# Side-chain changes in a minibinder against RlmH

The target was the 23S rRNA (pseudouridine(1915)-N(3))-methyltransferase RlmH from Solidesulfovibrio.

Target sequence: MKPIRLYVIGAAKTPFFKDAAAHYLVALRRHLPAEEIVVRDGKAADAARRKDEEGKALLARLSPRDTVIVLDEHGRGLTSRELAAKVSACIEDPGRVPCFVIGGAYGLSQAVLDRADLTLSLCPGTLPHELARVVLYEQLYRAAAILAGAPYHH

Starting binder: MSEEEKKQYSLEEAEDKLKDLEPAYKKILKEIDPDDEYAKEILLKAYNFDKEFFESVVEERKKELQ

Structure prediction before any mutation:
Amino acid sequence: MKPIRLYVIGAAKTPFFKDAAAHYLVALRRHLPAEEIVVRDGKAADAARRKDEEGKALLARLSPRDTVIVLDEHGRGLTSRELAAKVSACIEDPGRVPCFVIGGAYGLSQAVLDRADLTLSLCPGTLPHELARVVLYEQLYRAAAILAGAPYHH
Amino acid sequence: MSEEEKKQYSLEEAEDKLKDLEPAYKKILKEIDPDDEYAKEILLKAYNFDKEFFESVVEERKKELQ
């Protein structure tokens, strides 16, 4: 089984966000193989150019066969069961890898948004990008626990 | 959050964020596992971090108007 890929822009800087993301990544990995891939922050002073640099670096890592799921506040909201079903459908296809993408502090370029096969919203409103990572990993852990048939409160 | 990130926000934008902050975090709280005490702790820390950031932006922008 190919791992779920988790593309993030830049290393976590805030210790409690870093620790929380690690906590849920470990929990997720007990059920499903998952790989975090850190794409380097853009260096340009201009926000639009930074997003473009980060977007190009990200897109270069993706295969046309990958199922690309981006996090965006304007995306679809999914229940834990719906997310589990989506993940299950991706991993059942041996030619596809589910790739979750979180933008950096300035968001994602339009090119990345155009590539996305699905745009996901984890909750209403804008999340700080480091919190978005923690929330994604927690939600994927819950989805993976559902797929494994393990008890998970709710 | 860096000094560079603070430059993205006007006074008005930071004030709007502060007004909406508690309602936004209450919505996030409803989405997490209610039995996950660690998640609740992290959400509280995130709220305070976010609040302090925008309060700092407001303070800086008000000094610039003097």

All structures were modeled, and the effects on binding are estimates that have not been tested experimentally.

## Round 1

The binder changes Y to I at position 25 and D to N at position 33 were a predicted wash against the parent, the best design so far. In helix 2, I25 only grazed target L131, where tyrosine had packed, and loop residue N33 gave up packing on target Y152. New contacts from neighboring residues to target C123 and V135 may have compensated. The starting design remained the parent.

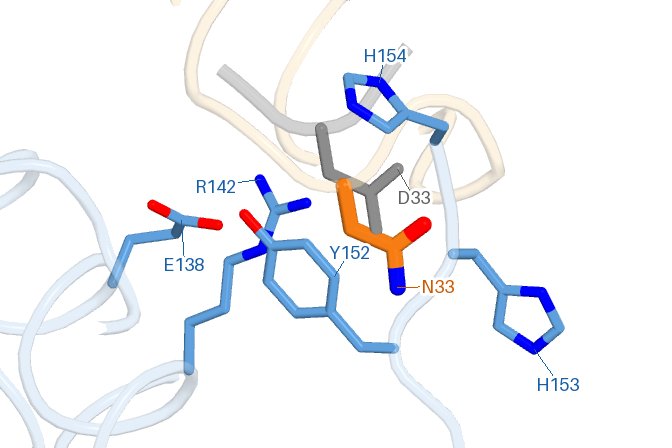
D to N at position 33 near target E138, R142 and Y152, with the old side chain gray, the new one orange and target residues blue. These views use one predicted model apiece and draw its polar contacts as dashes; some don't hold up in repeat predictions, and the text doesn't count them.

## Round 2

With D to L at position 36 and K to E at position 45, predicted binding came out far weaker than the parent's. Binder D36 had hydrogen-bonded to target Y24, despite lying near the like charge of E138, and K45 in helix 3 had packed on target F16. The binder adopted a different pose, with L36 on target P124 and E45 bonded to Y24. The old contacts may have helped fix its orientation. Neither change was kept.

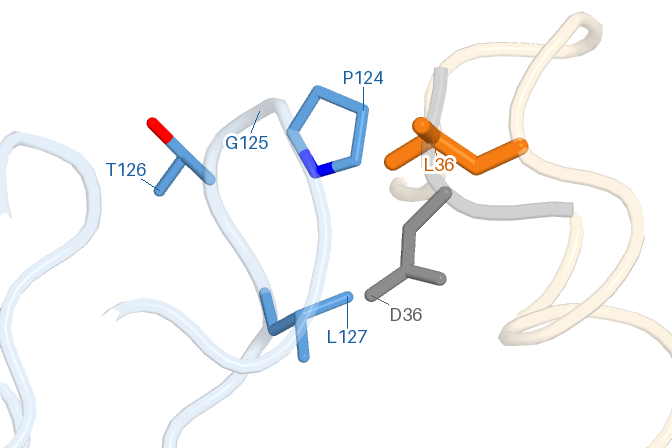
D to L at position 36 near target P124, G125 and T126, with the old binder laid onto the new pose.

## Round 3

The variant with D to G at position 33 and F to W at position 49 showed a gain in predicted affinity. In helix 3, the larger ring of W49 stayed on target F16 and F17 while exchanging T14 for P128. G33 made no steady contact, but binder D36 gained a hydrogen bond to target Y152, perhaps because glycine loosened the loop. Either change could have outweighed the contacts lost elsewhere, including the backbone bond from binder E31 to target R142. This variant became the parent.

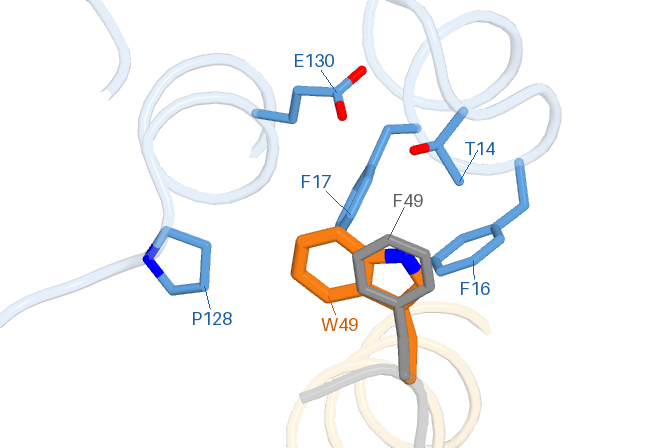
F to W at position 49, with target T14, F16, F17 and P128.

## Round 4

The variant with I to V at position 32 and K to Y at position 45 underperformed the parent in predicted binding. Loop residue I32 had packed on target V135, E138 and Q139, with its backbone bonded to R142. Valine, one carbon smaller, retained only E138. Y45 spread over target T14, F16 and F17, but binder W49 lost F16, suggesting that the rings competed for one surface. The parent stood.

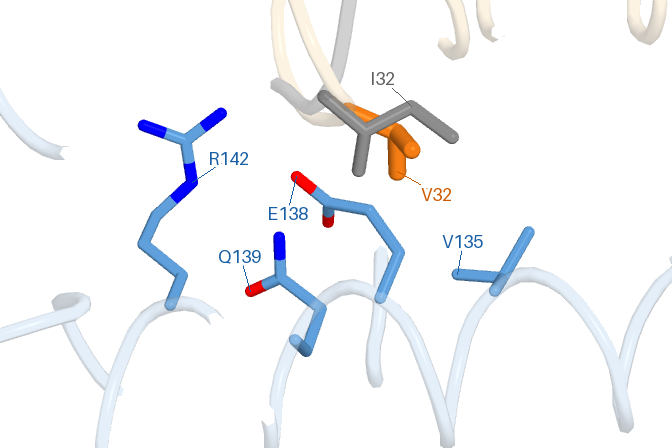
I to V at position 32, with target V135, E138, Q139 and R142.

## Round 5

After Q to E at position 8 and I to F at position 42, modeled binding strength seemed level with the parent's. In helix 1, E8 packed on target Y106 as glutamine had. In helix 3, F42 extended beyond isoleucine's contact with target A20 to F16, F17, L131 and V134. However, binder A46 lost target L131 and binder E5 lost target A105, so the extra packing may have been offset. Neither change was retained.

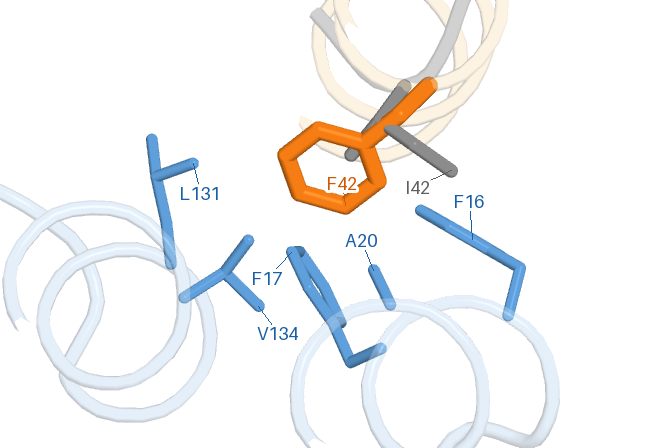
I to F at position 42, with target F16, F17, A20, L131 and V134.

## Round 6

Together, E to I at position 4 and Y to L at position 25 were strongly unfavorable for predicted binding and were discarded. No reliable pose emerged. Binder E4 had formed a salt bridge with target R50, which isoleucine cannot do, and Y25 had packed on target L131. Since an aliphatic residue at position 25 had been tolerated in round 1, the lost charge was the likelier cause.

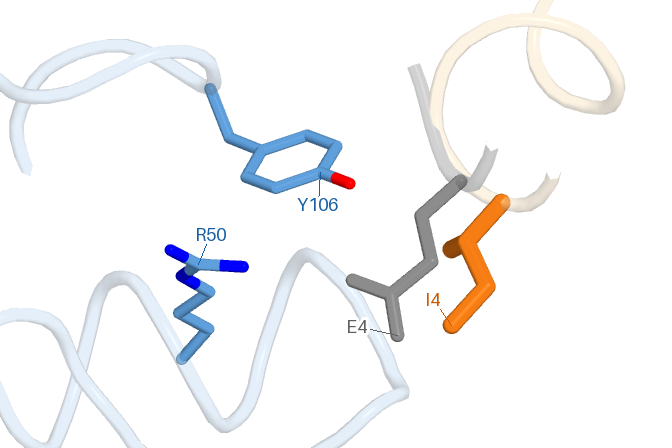
E to I at position 4 near target R50 and Y106, with the variant laid onto the parent's pose.

## Round 7

Relative to the parent, the predicted outcome for K to I at position 17 and I to T at position 32 was a large loss. The model could not place the binder with confidence. Isoleucine could not reproduce the hydrogen bond from K17, in helix 2, to the backbone of target T126. Threonine offered target V135 less nonpolar surface than I32 had. Either could have mattered, and both were dropped.

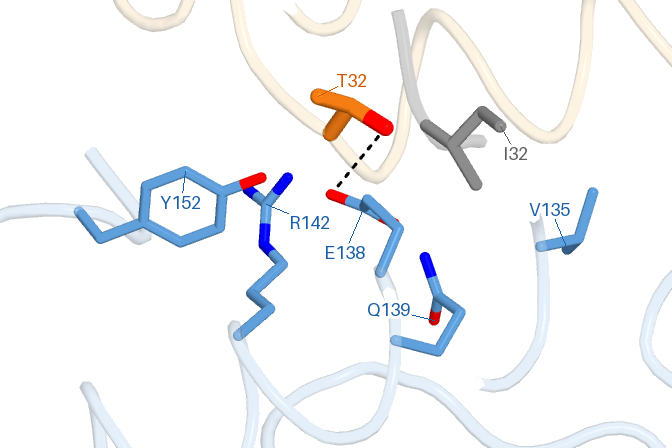
I to T at position 32, with target V135, E138, Q139 and R142.

## Round 8

With E to Q at position 31 and I to K at position 32, computed binding came out much weaker than the parent's. Q31 gained a backbone bond to target R142, which E31 had only brushed. K32 formed a salt bridge with target E138, but lay near the positive R142 and no longer packed on V135. The pose shifted, and helix 1 lost target R50, A105 and Y106. The new ion pair apparently could not repay these losses, and the parent stayed.

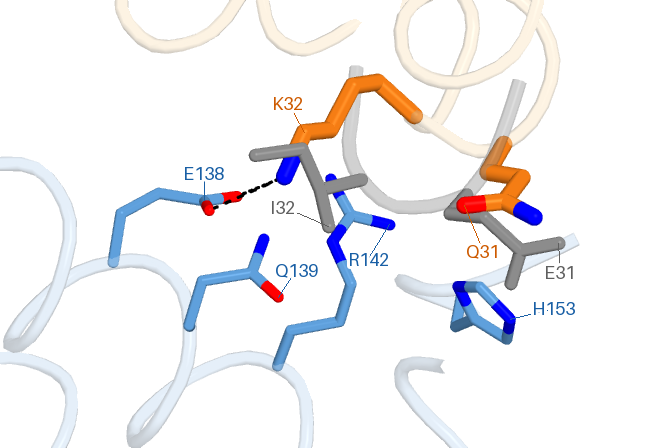
I to K at position 32 and E to Q at position 31 near target E138 and R142, with the old binder laid onto the new pose.

## Round 9

The variant with Q to E at position 8 and Y to K at position 38 suffered a large loss in predicted affinity and was set aside. Its pose was uncertain. In helix 3, Y38 had lain against target A20, H23 and Y24, a surface probably better suited to a flat ring than to a flexible, charged chain. Because E8 had been tolerated in round 5, suspicion fell mainly on K38.

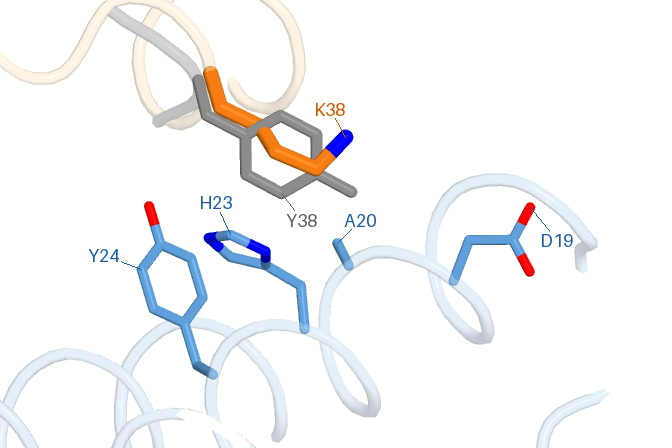
Y to K at position 38, with target D19, A20, H23 and Y24.

## Round 10

The variant carrying Q to N at position 8 and I to P at position 32 fell far short of the parent in predicted binding. No dependable pose was found. The shorter asparagine may not have reached target Y106 as Q8 had, while proline may have distorted the loop that met target V135 and R142. Neither change went forward.

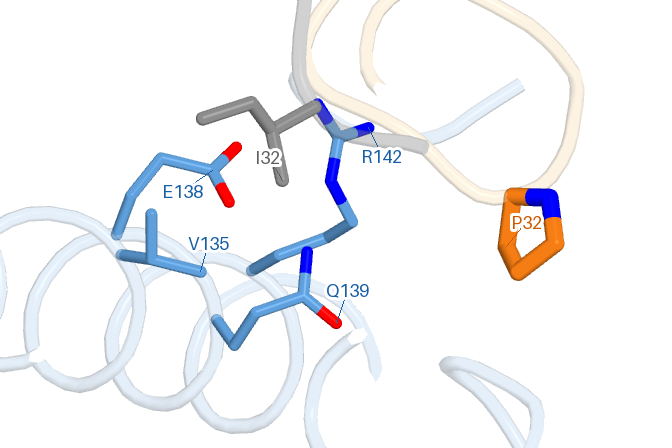
I to P at position 32 near target V135 and R142, with the variant laid onto the parent's pose.

## Round 11

After E to W at position 5 and D to T at position 35, modeled binding strength seemed far lower than the parent's. The binder's placement was unresolved. E5 had packed on target A105, whereas loop residue D35 had only skimmed target R142, Y152 and H154. Tryptophan may have crowded helix 1, but the old contacts did not settle the cause. The parent stood.

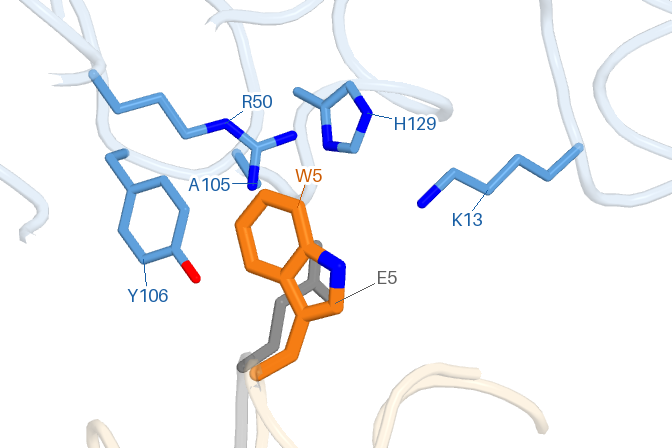
E to W at position 5 near target A105 and Y106, with the variant laid onto the parent's pose.

## Round 12

Combining E to Q at position 31 with Y to W at position 38 was highly unfavorable for predicted binding. No credible pose resulted. Tryptophan's larger ring may have fitted poorly against target A20, H23 and Y24. Although binder E31 had made little contact, Q31 had also featured in the loss in round 8 and could not be excluded. Both were rejected.

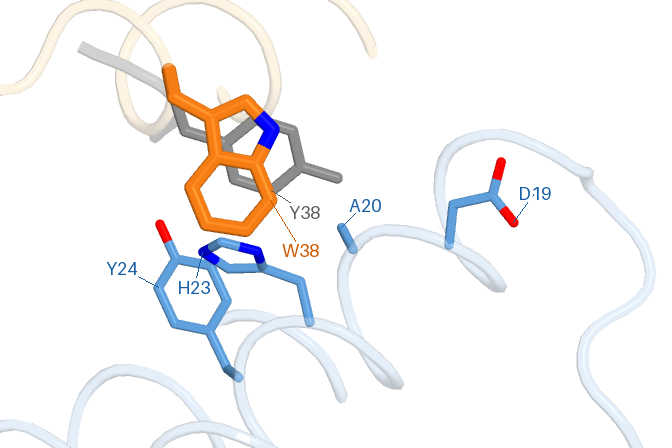
Y to W at position 38 near target A20, H23 and Y24, with the variant laid onto the parent's pose.

## Round 13

Against the parent, the computed outcome for E to A at position 5 and Y to E at position 38 was a heavy loss. The pose was again undefined. Alanine removed most of the side chain that had met target A105, and glutamate replaced the ring on target H23 and Y24 with a charge, possibly repelled by target D19. Neither was kept.

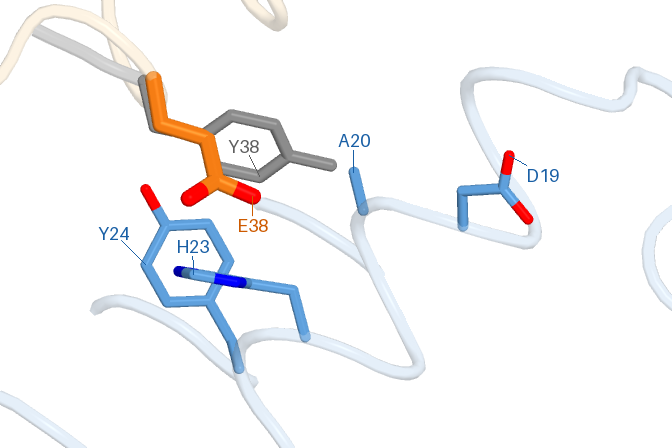
Y to E at position 38 near target D19, H23 and Y24, with the variant laid onto the parent's pose.

## Round 14

With E to K at position 5 and I to V at position 42, predicted binding came out far weaker, leaving the parent in place. K5 only grazed target A105, V42 still packed on target A20, and binder K17 lost its bond to target T126. These modest differences did not readily explain so large a drop.

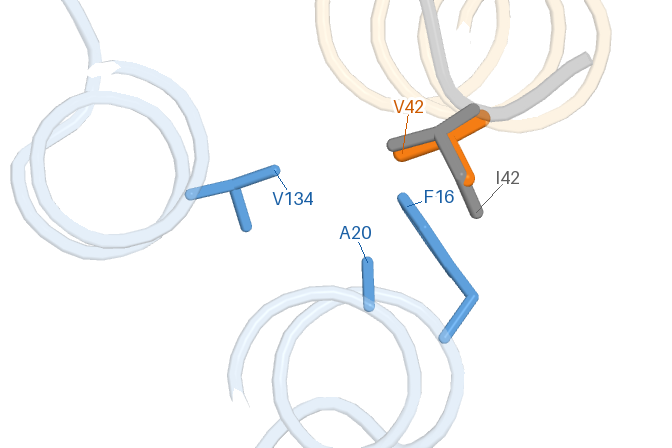
I to V at position 42, with target F16, A20 and V134.

## Round 15

The variant with A to M at position 39 and A to G at position 46, both in helix 3, gained predicted affinity. M39 kept alanine's backbone bond to target Y24 and added packing on Y24, V134, V135 and E138, as a long, flexible, nonpolar chain can. G46 largely withdrew from target F17 and L131, while binder L43 picked up L131 and binder D50 reached target P128. Methionine plausibly filled spare space, though glycine may also have let the helix settle. This variant became the parent.

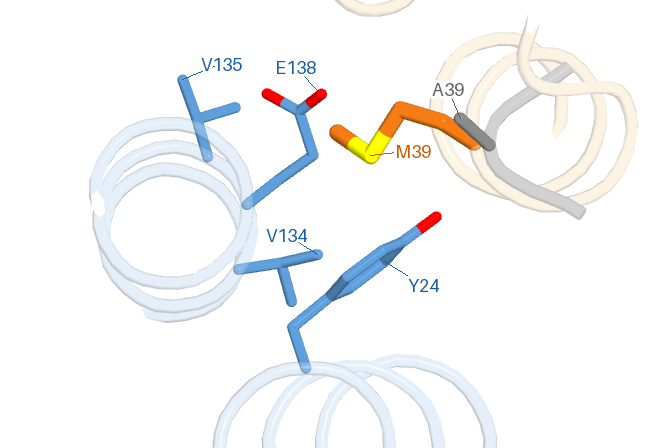
A to M at position 39, with target Y24, V134, V135 and E138.

## Round 16

The variant with Y to F at position 38 and I to F at position 42 badly underperformed the new parent in predicted binding and was dropped. F38 kept tyrosine's packing partners, and F42 made the same contacts as in round 5. Yet the pose shifted, breaking the salt bridge to target R50 and bringing binder E5 near the like-charged target E130. The missing hydroxyl may have mattered, or F42 may have crowded binder M39, which also touched target V134.

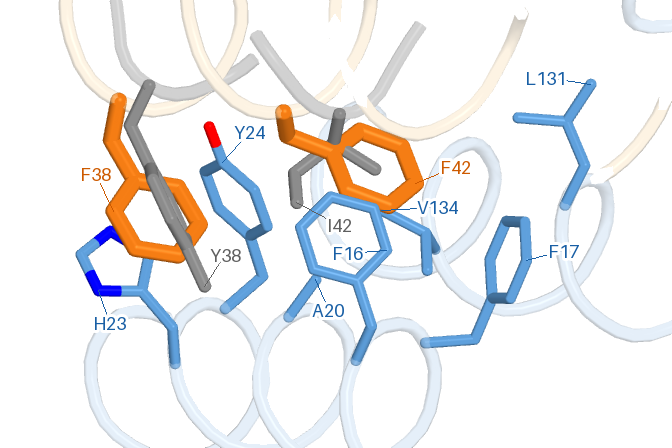
I to F at position 42 and Y to F at position 38, with target F16, A20, H23, Y24 and V134.

## The final design and what the target favored

The best design came from round 15 and was predicted to bind far better than the start. It carried D to G at position 33, A to M at position 39, A to G at position 46 and F to W at position 49.

Final binder: MSEEEKKQYSLEEAEDKLKDLEPAYKKILKEIGPDDEYMKEILLKGYNWDKEFFESVVEERKKELQ

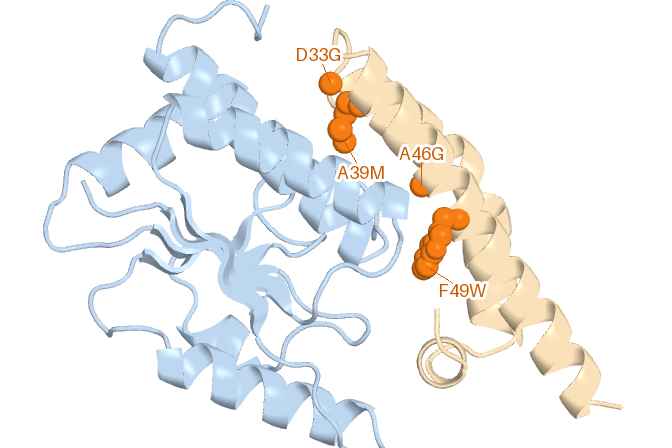
The whole final complex, with the target pale blue, the binder pale orange and the side chains that differ from the start as orange spheres.

Because changes came in pairs, individual preferences remained inferences. The predictions favored a nonpolar and aromatic core: binder I32 on target C123 and V135, Y38 on target A20, H23 and Y24, M39 on target Y24, V134 and V135, and W49 on target F16, F17 and P128. Glycines at positions 33 and 46 accompanied the gains. Around this core, the favored designs kept an acidic residue at position 4 for target R50, a hydrogen-bond donor at position 17 for the target T126 backbone, and an acceptor at position 36 for target Y24 and Y152.

The predictions argued against replacing binder E5, I32, Y38 or K45, since every variant that did so fared worse, even with conservative changes. They also gave no reason to enlarge I42, where broader packing brought no net benefit. Above all, they disfavored new contacts gained at the cost of the existing pose.